# Designing a minibinder against an MqsR family toxin

The target is an MqsR family toxin from a type II toxin-antitoxin system of Megamonas hypermegale.

Target sequence: MSSIDDIEEFLCKVRVLIANNKFRFLKKRKKNMISLALLGLTPEDIPEIIAELRYENYSSGPEDDRDREDKNCIWVFGYQYEEYEIYIKLKITTEELLNISFHIAEYPMKYPHKN

Starting 94-residue binder: QDARFKRLKRKLKARIERYIRYKRNGESPEGAEYERLFRRRLIAGSELAPNMPVDDAEEILEEVLKAKNLKELLPIELKYLRLMYKGFDDDDDQ

Co-folded model of the target and the binder:
Amino acid sequence: MSSIDDIEEFLCKVRVLIANNKFRFLKKRKKNMISLALLGLTPEDIPEIIAELRYENYSSGPEDDRDREDKNCIWVFGYQYEEYEIYIKLKITTEELLNISFHIAEYPMKYPHKN
Amino acid sequence: QDARFKRLKRKLKARIERYIRYKRNGESPEGAEYERLFRRRLIAGSELAPNMPVDDAEEILEEVLKAKNLKELLPIELKYLRLMYKGFDDDDDQ
Repeated sequence: MSSIDDIEEFLCKVRVLIANNKFRFLKKRKKNMISLALLGLTPEDIPEIIAELRYENYSSGPEDDRDREDKNCIWVFGYQYEEYEIYIKLKITTEELLNISFHIAEYPMKYPHKN
Repeated sequence: QDARFKRLKRKLKARIERYIRYKRNGESPEGAEYERLFRRRLIAGSELAPNMPVDDAEEILEEVLKAKNLKELLPIELKYLRLMYKGFDDDDDQ
């Protein structure tokens, strides 16, 4: 579990990467596409939502990326959109912000710093 | 679900109409918003950039207008996403 300061530092990097057009969205996840359809959103909406994330949206991380053998790079956030809770999984690589997951949460998410 | 259907239909209809106006005419109040996003390069030249022939967009718009419920609308929205944005393929998921 990360401190508020660590989360804010991460989110600052996220916003800088988005502002510099260093953002990729992982389209090959079927759940991401289905959720966009259900939410009425399109890929160009995603970076705007991610730039709005605050420490209150933090759920977990950094954690290991098991698919890539990368350590302590996966951050998970939740975002309320209309009546939905969106599960957002982010990774900062050497050069880019990668949005791995952007889909409706299947279960209520936990927010360690939301009071 | 009726309120959810009406909201989704309104969103998709408006988005397709704005795209068609942008592609046919270039500039409109809504077209200026698209150009702002492209200028920021969040979309232009990226995998997020919308790209569909206008005739295909008009055909999808007709399908949207005829849809009467979520069951009919959601396949149309998935078709729109798949055709407008390259890179959406079936994958095994979670």

The site centres on two helical stretches of the target, around M33 to L39 and P43 to E48. Beside them lie a strand carrying F23 and F25, and loops carrying K27, K28, E82 and E83. Every structure and outcome here is a computed prediction, not a measurement. Changes always refer to binder residues.

## Variant 1

Problem: Is L12Y+F88M predicted to outperform the running best, the starting design?

Solution: No, it underperforms by far. The binder's loop residue F88 rests against target F25, K27, M33, L36 and P43, whereas methionine reaches only K27 and M33. In helix 1, Y12 adds a hydrogen bond to the target's A37 backbone, but the binder shifts and loses other contacts. A flexible chain may fill this broad patch less well than a ring.

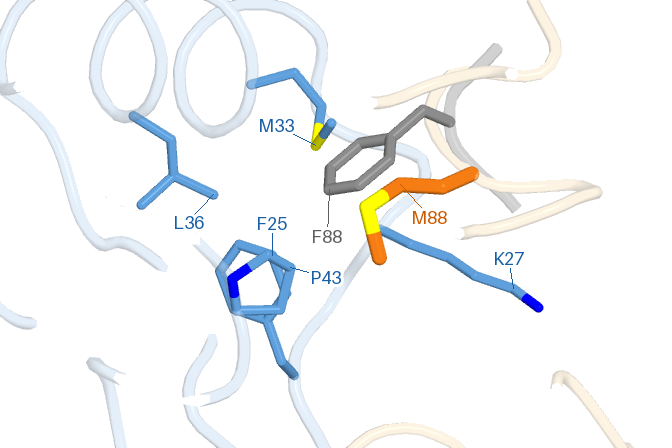
F88M with target F25, K27, M33, L36 and P43, showing the old side chain in gray, the new in orange and the target in blue. In every panel, a dashed line is a polar contact in that particular model; only those that persist from model to model count as bonds in the text.

## Variant 2

Problem: Is R15K+F88M likely to harm binding?

Solution: Yes, severe harm is predicted, and the model cannot place the binder reliably. R15, in helix 1, normally touches target T42, hydrogen-bonds to the G40 backbone and pairs with D45. Lysine keeps the charge but offers fewer hydrogen bonds. With F88 also gone, blame cannot be divided.

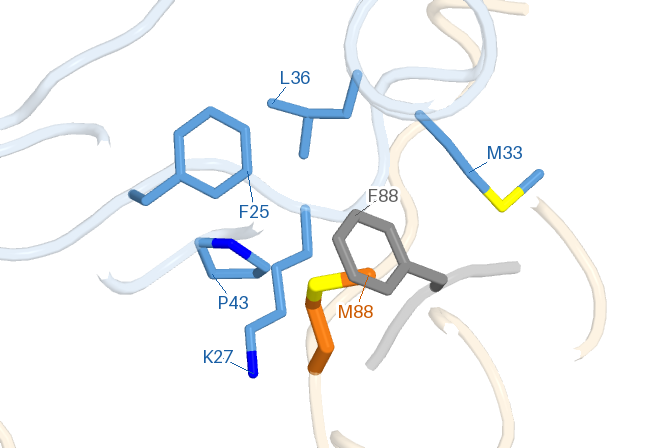
F88M, laid onto the earlier pose, with target F25, K27, M33, L36 and P43.

## Variant 3

Problem: In the model, does E47Q+E77L tighten or loosen the complex?

Solution: It loosens it. The binder's loop residue E47 makes a backbone hydrogen bond to target K27, while glutamine merely lies against it. Losing a negative charge near lysine may matter. In helix 4, L77 touches target A37 as glutamate did, but neighbouring L78 leaves target M33.

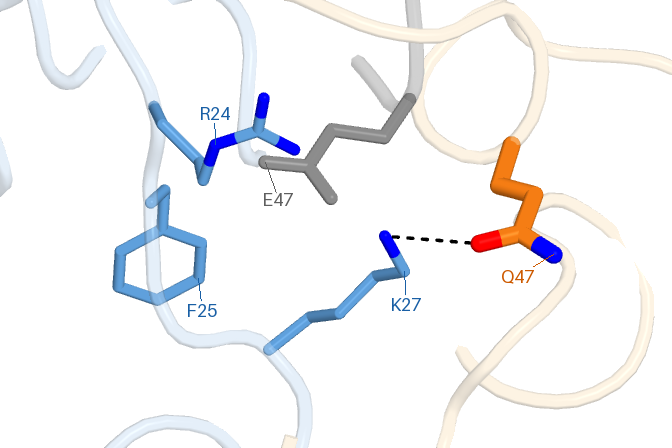
E47Q with target R24, F25 and K27.

## Variant 4

Problem: Would L74H+F88I likely compromise the binder's hold?

Solution: Yes, the predicted hold is far weaker, with no dependable pose. Histidine puts a polar ring where helix 4's L74 meets target L38, and isoleucine trades F88's flat ring for a smaller, branched group. Either could spoil the nonpolar fit.

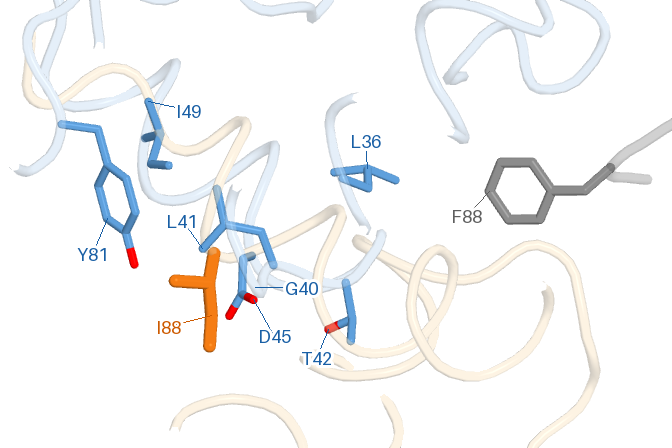
F88I, laid onto the earlier pose, with target residues including L36, L41 and T42.

## Variant 5

Problem: Does R15M+Y85H improve predicted affinity?

Solution: No, it drops sharply, and the binding position becomes uncertain. Methionine cannot reproduce R15's polar bonds. The binder's loop residue Y85 spans target T42, P43 and E44 and hydrogen-bonds to E44, a reach that histidine may lack.

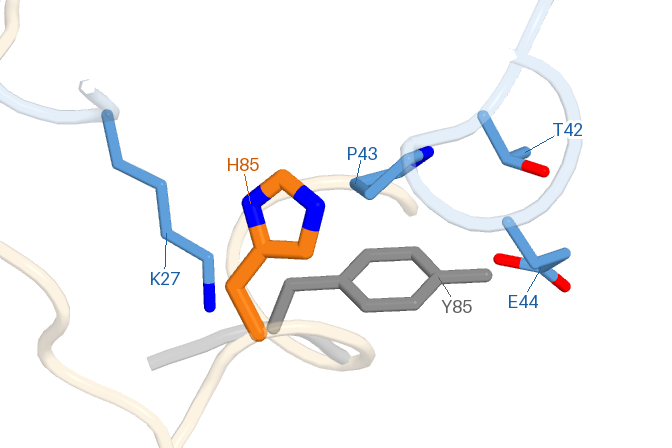
Y85H, laid onto the earlier pose, with target K27, T42, P43 and E44.

## Variant 6

Problem: Does E47D+F88M show enhanced predicted affinity over the running best?

Solution: No, it is greatly diminished, and no trustworthy pose emerges. Aspartate keeps E47's charge near target K27 on a shorter chain. F88M has now fared badly with three different partners, which suggests that the ring matters.

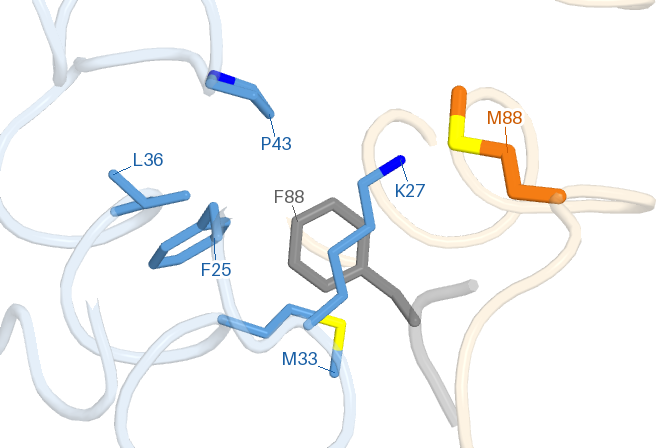
F88M, laid onto the earlier pose, with target F25, K27, M33, L36 and P43.

## Variant 7

Problem: Is L12Y+E77A expected to outperform the running best?

Solution: Yes, and it becomes the new running best. L12 had no lasting contact, but tyrosine settles against target G40, where the absence of a side chain leaves room for a ring. A77 keeps the contact with target A37 without glutamate's bulk or charge. Either change may supply the gain, and Y12's presence here points further to F88M as the trouble in variant 1.

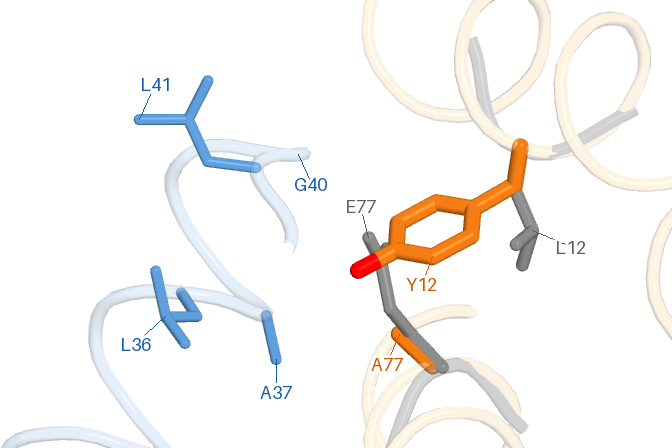
L12Y+E77A with target L36, A37, G40 and L41.

## Variant 8

Problem: Is L42Y+Y85L likely to harm binding?

Solution: Yes, it is predicted to be harmful. Helix 2's L42 has no consistent contact in the running best, while tyrosine meets target F23, P43, E44 and P47 and hydrogen-bonds to the nearby backbone. However, L85 gives up the bond to target E44, the binder moves, and its L48 leaves target F23 and P43. The new contacts apparently do not repay those losses.

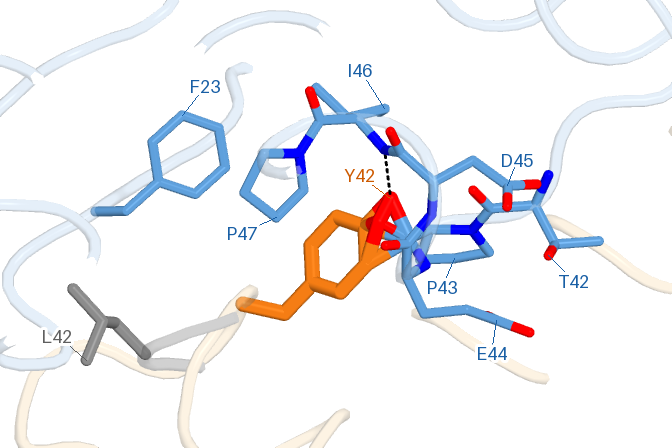
L42Y, with the old binder laid onto the new pose, beside target F23, P43, E44 and P47.

## Variant 9

Problem: In the model, does A77Q+Y85N tighten or loosen the complex?

Solution: It loosens it greatly. Q77 still touches target A37, but N85 abandons target T42, P43 and E44 for K27. Again the pose moves and binder L48 loses its packing, suggesting that Y85 helps seat the binder.

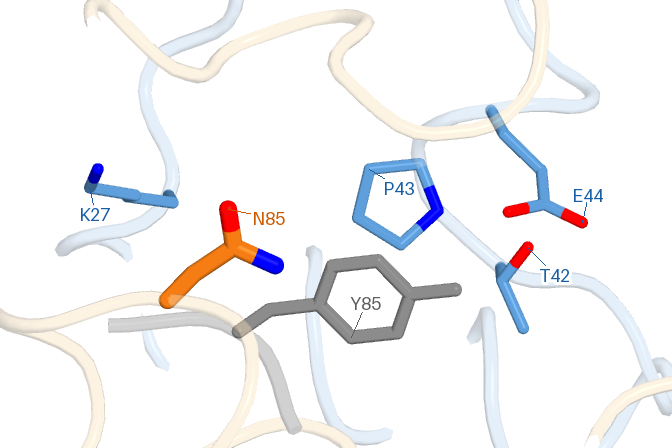
Y85N with target K27, T42, P43 and E44.

## Variant 10

Problem: Would E47M+L81I likely compromise the binder's hold?

Solution: Yes, badly, and the model finds no convincing placement. Methionine removes the charge near target K27. Helix 4's L81 lies against target L36 and A37, and isoleucine, which branches closer to the backbone, may fit there less well.

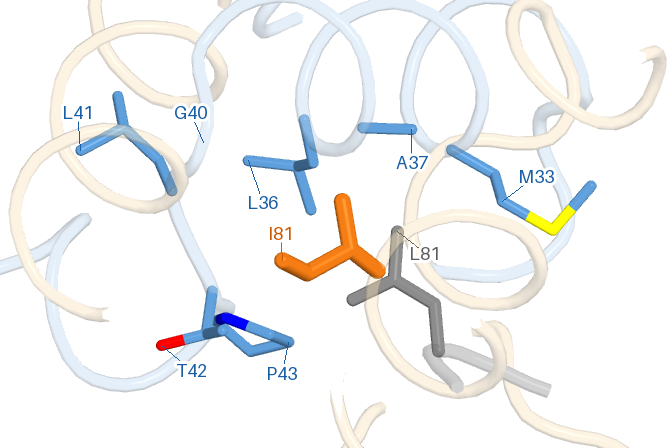
L81I, laid onto the earlier pose, with target M33, L36, A37 and P43.

## Variant 11

Problem: Does R15G+L42I improve predicted affinity?

Solution: No, it drops. Glycine surrenders R15's contacts with target G40, T42 and D45 and may also destabilize helix 1. The binder's I42 only grazes target E44, offering little in return.

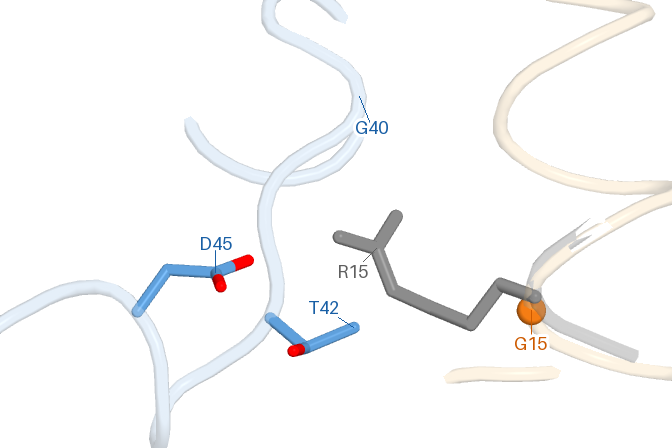
R15G with target G40, T42 and D45.

## Variant 12

Problem: Does F38H+R41D show enhanced predicted affinity over the running best?

Solution: No, it is comparable, and neither change is kept. In helix 2, H38 rests on target E44, which phenylalanine only brushed. D41 loses arginine's salt bridges to target D45 and E48. Those bridges seem dispensable, unless histidine offsets their loss.

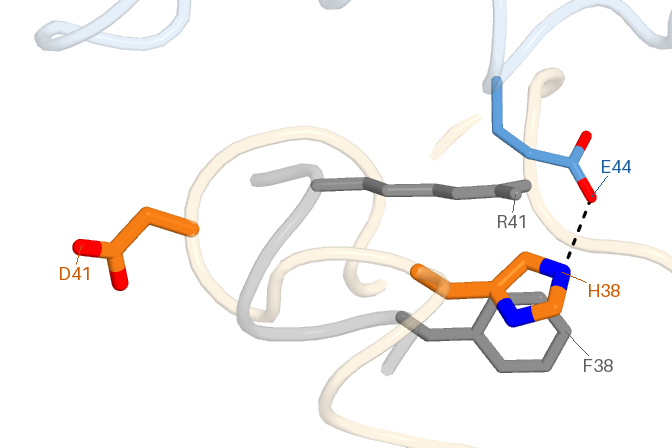
F38H+R41D, with the old binder laid onto the new pose, beside target E44.

## Variant 13

Problem: Is L8M+L81W predicted to outperform the running best?

Solution: No, it falls far short. Helix 1's M8 meets target A37 and G40 more fully than leucine did, and W81 extends to target M33, T42 and P43. Yet binder A77 leaves target A37, and binder L48 leaves F23. The larger side chains may wedge their neighbours away.

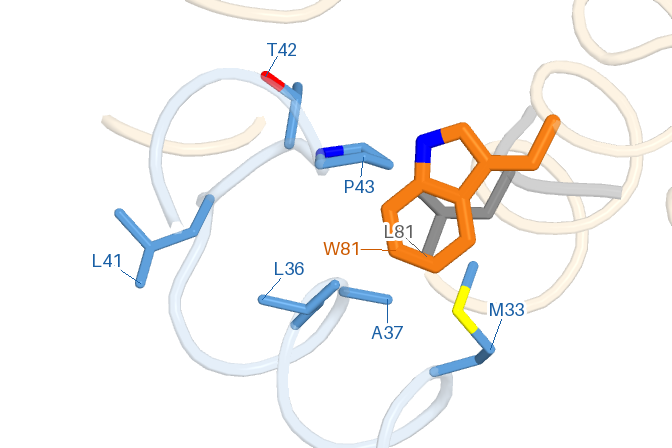
L81W with target M33, L36, A37, T42 and P43.

## Variant 14

Problem: Is I16L+D89P likely to harm binding?

Solution: No, it is predicted to help, and it becomes the running best. The binder's loop residue D89 only skimmed target K28, whereas proline nestles against K28, K30 and M33 and may stiffen the loop beside F88. Binder L81 also gains M33, although R15 and R41 lose their bridges to target D45. Helix 1's position 16 makes no lasting contact either way, so proline is the likelier cause, though it is not tested alone.

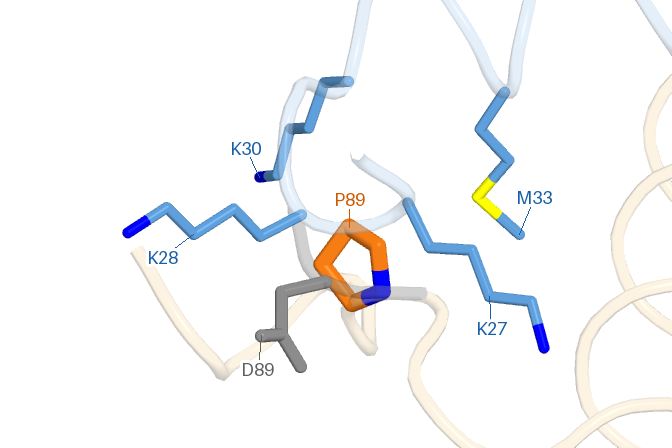
D89P with target K27, K28, K30 and M33.

## Variant 15

Problem: In the model, does I43N+L74I tighten or loosen the complex?

Solution: Neither, so the running best stands. The binder's loop residue N43 gains a backbone hydrogen bond to target N21, which isoleucine hardly reached. I74 keeps target L38 but loses A37. Binder R15 recovers its bridge to target D45, with no net benefit.

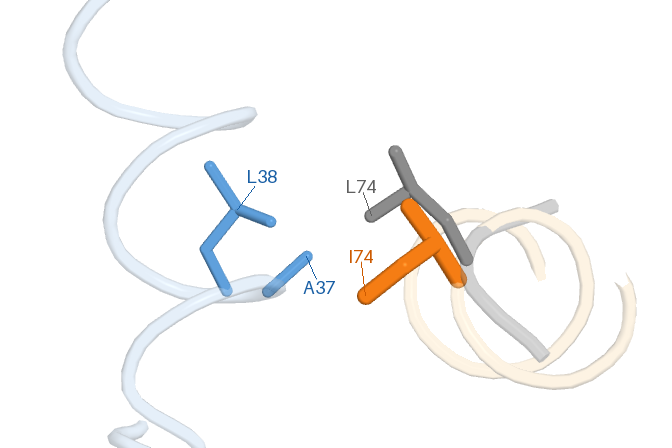
L74I with target A37 and L38.

## Variant 16

Problem: Would R40L+R82K likely compromise the binder's hold?

Solution: Yes, the predicted hold weakens. Helix 2's L40 adds a contact with target E44, but helix 4's K82 loses arginine's contact with target M33. Binder L81, K86 and F88 also lose contacts with target M33, K27 and F25, respectively. New salt bridges to target D45 apparently cannot compensate.

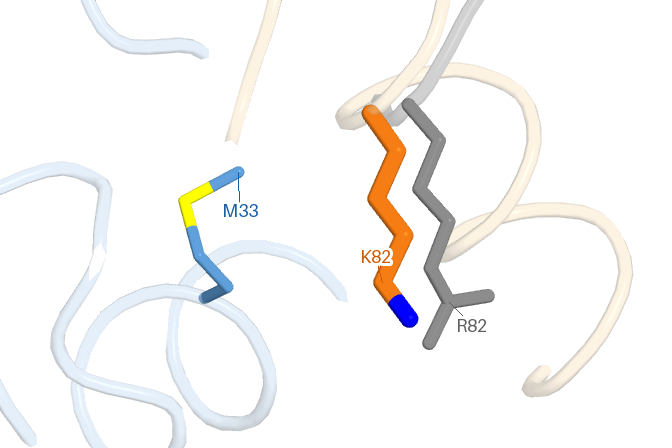
R82K with target M33.

## The final design

The best design overall is variant 14, carrying L12Y+I16L+E77A+D89P. It is predicted to bind far better than the start, with a confidently modelled interface.

Final sequence: QDARFKRLKRKYKARLERYIRYKRNGESPEGAEYERLFRRRLIAGSELAPNMPVDDAEEILEEVLKAKNLKELLPIALKYLRLMYKGFPDDDDQ

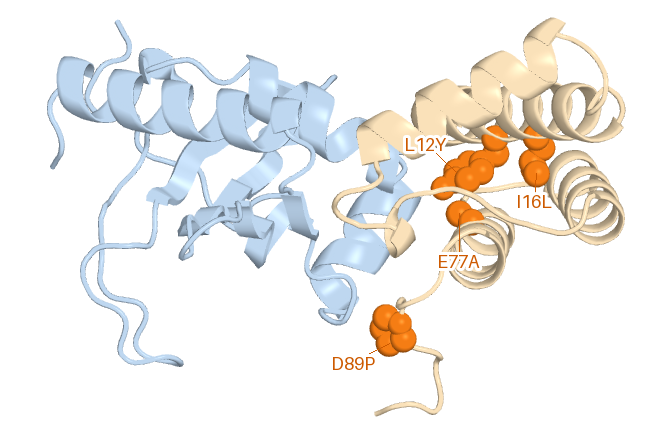
The final complex, with the target in pale blue, the binder in pale orange and the changed side chains as orange spheres.

## What this target wants

Changes came in pairs, so lessons about single positions are inferences. The predictions favor aromatic binder residues at two places: F88 over target F25, M33, L36 and P43, and Y85 across target T42 to E44. They favor leucines at binder positions 74, 78 and 81 along the target's M33 to L38 helix, and L48 against target F23 and P43. Small A77 opposite target A37, Y12 over target G40, and P89 and R82 beside target M33 complete the packing.

Among the binder's polar residues, the predictions favor keeping R15 by the target's G40 backbone and E47 by target K27. Binder R7 and K11 pair with target E82 in both the first and final designs, but are never varied. Salt bridges to target D45 appear optional.

The predictions argue against replacing the rings at binder positions 85 and 88, reshaping or enlarging L81, and adding contacts that displace the existing packing.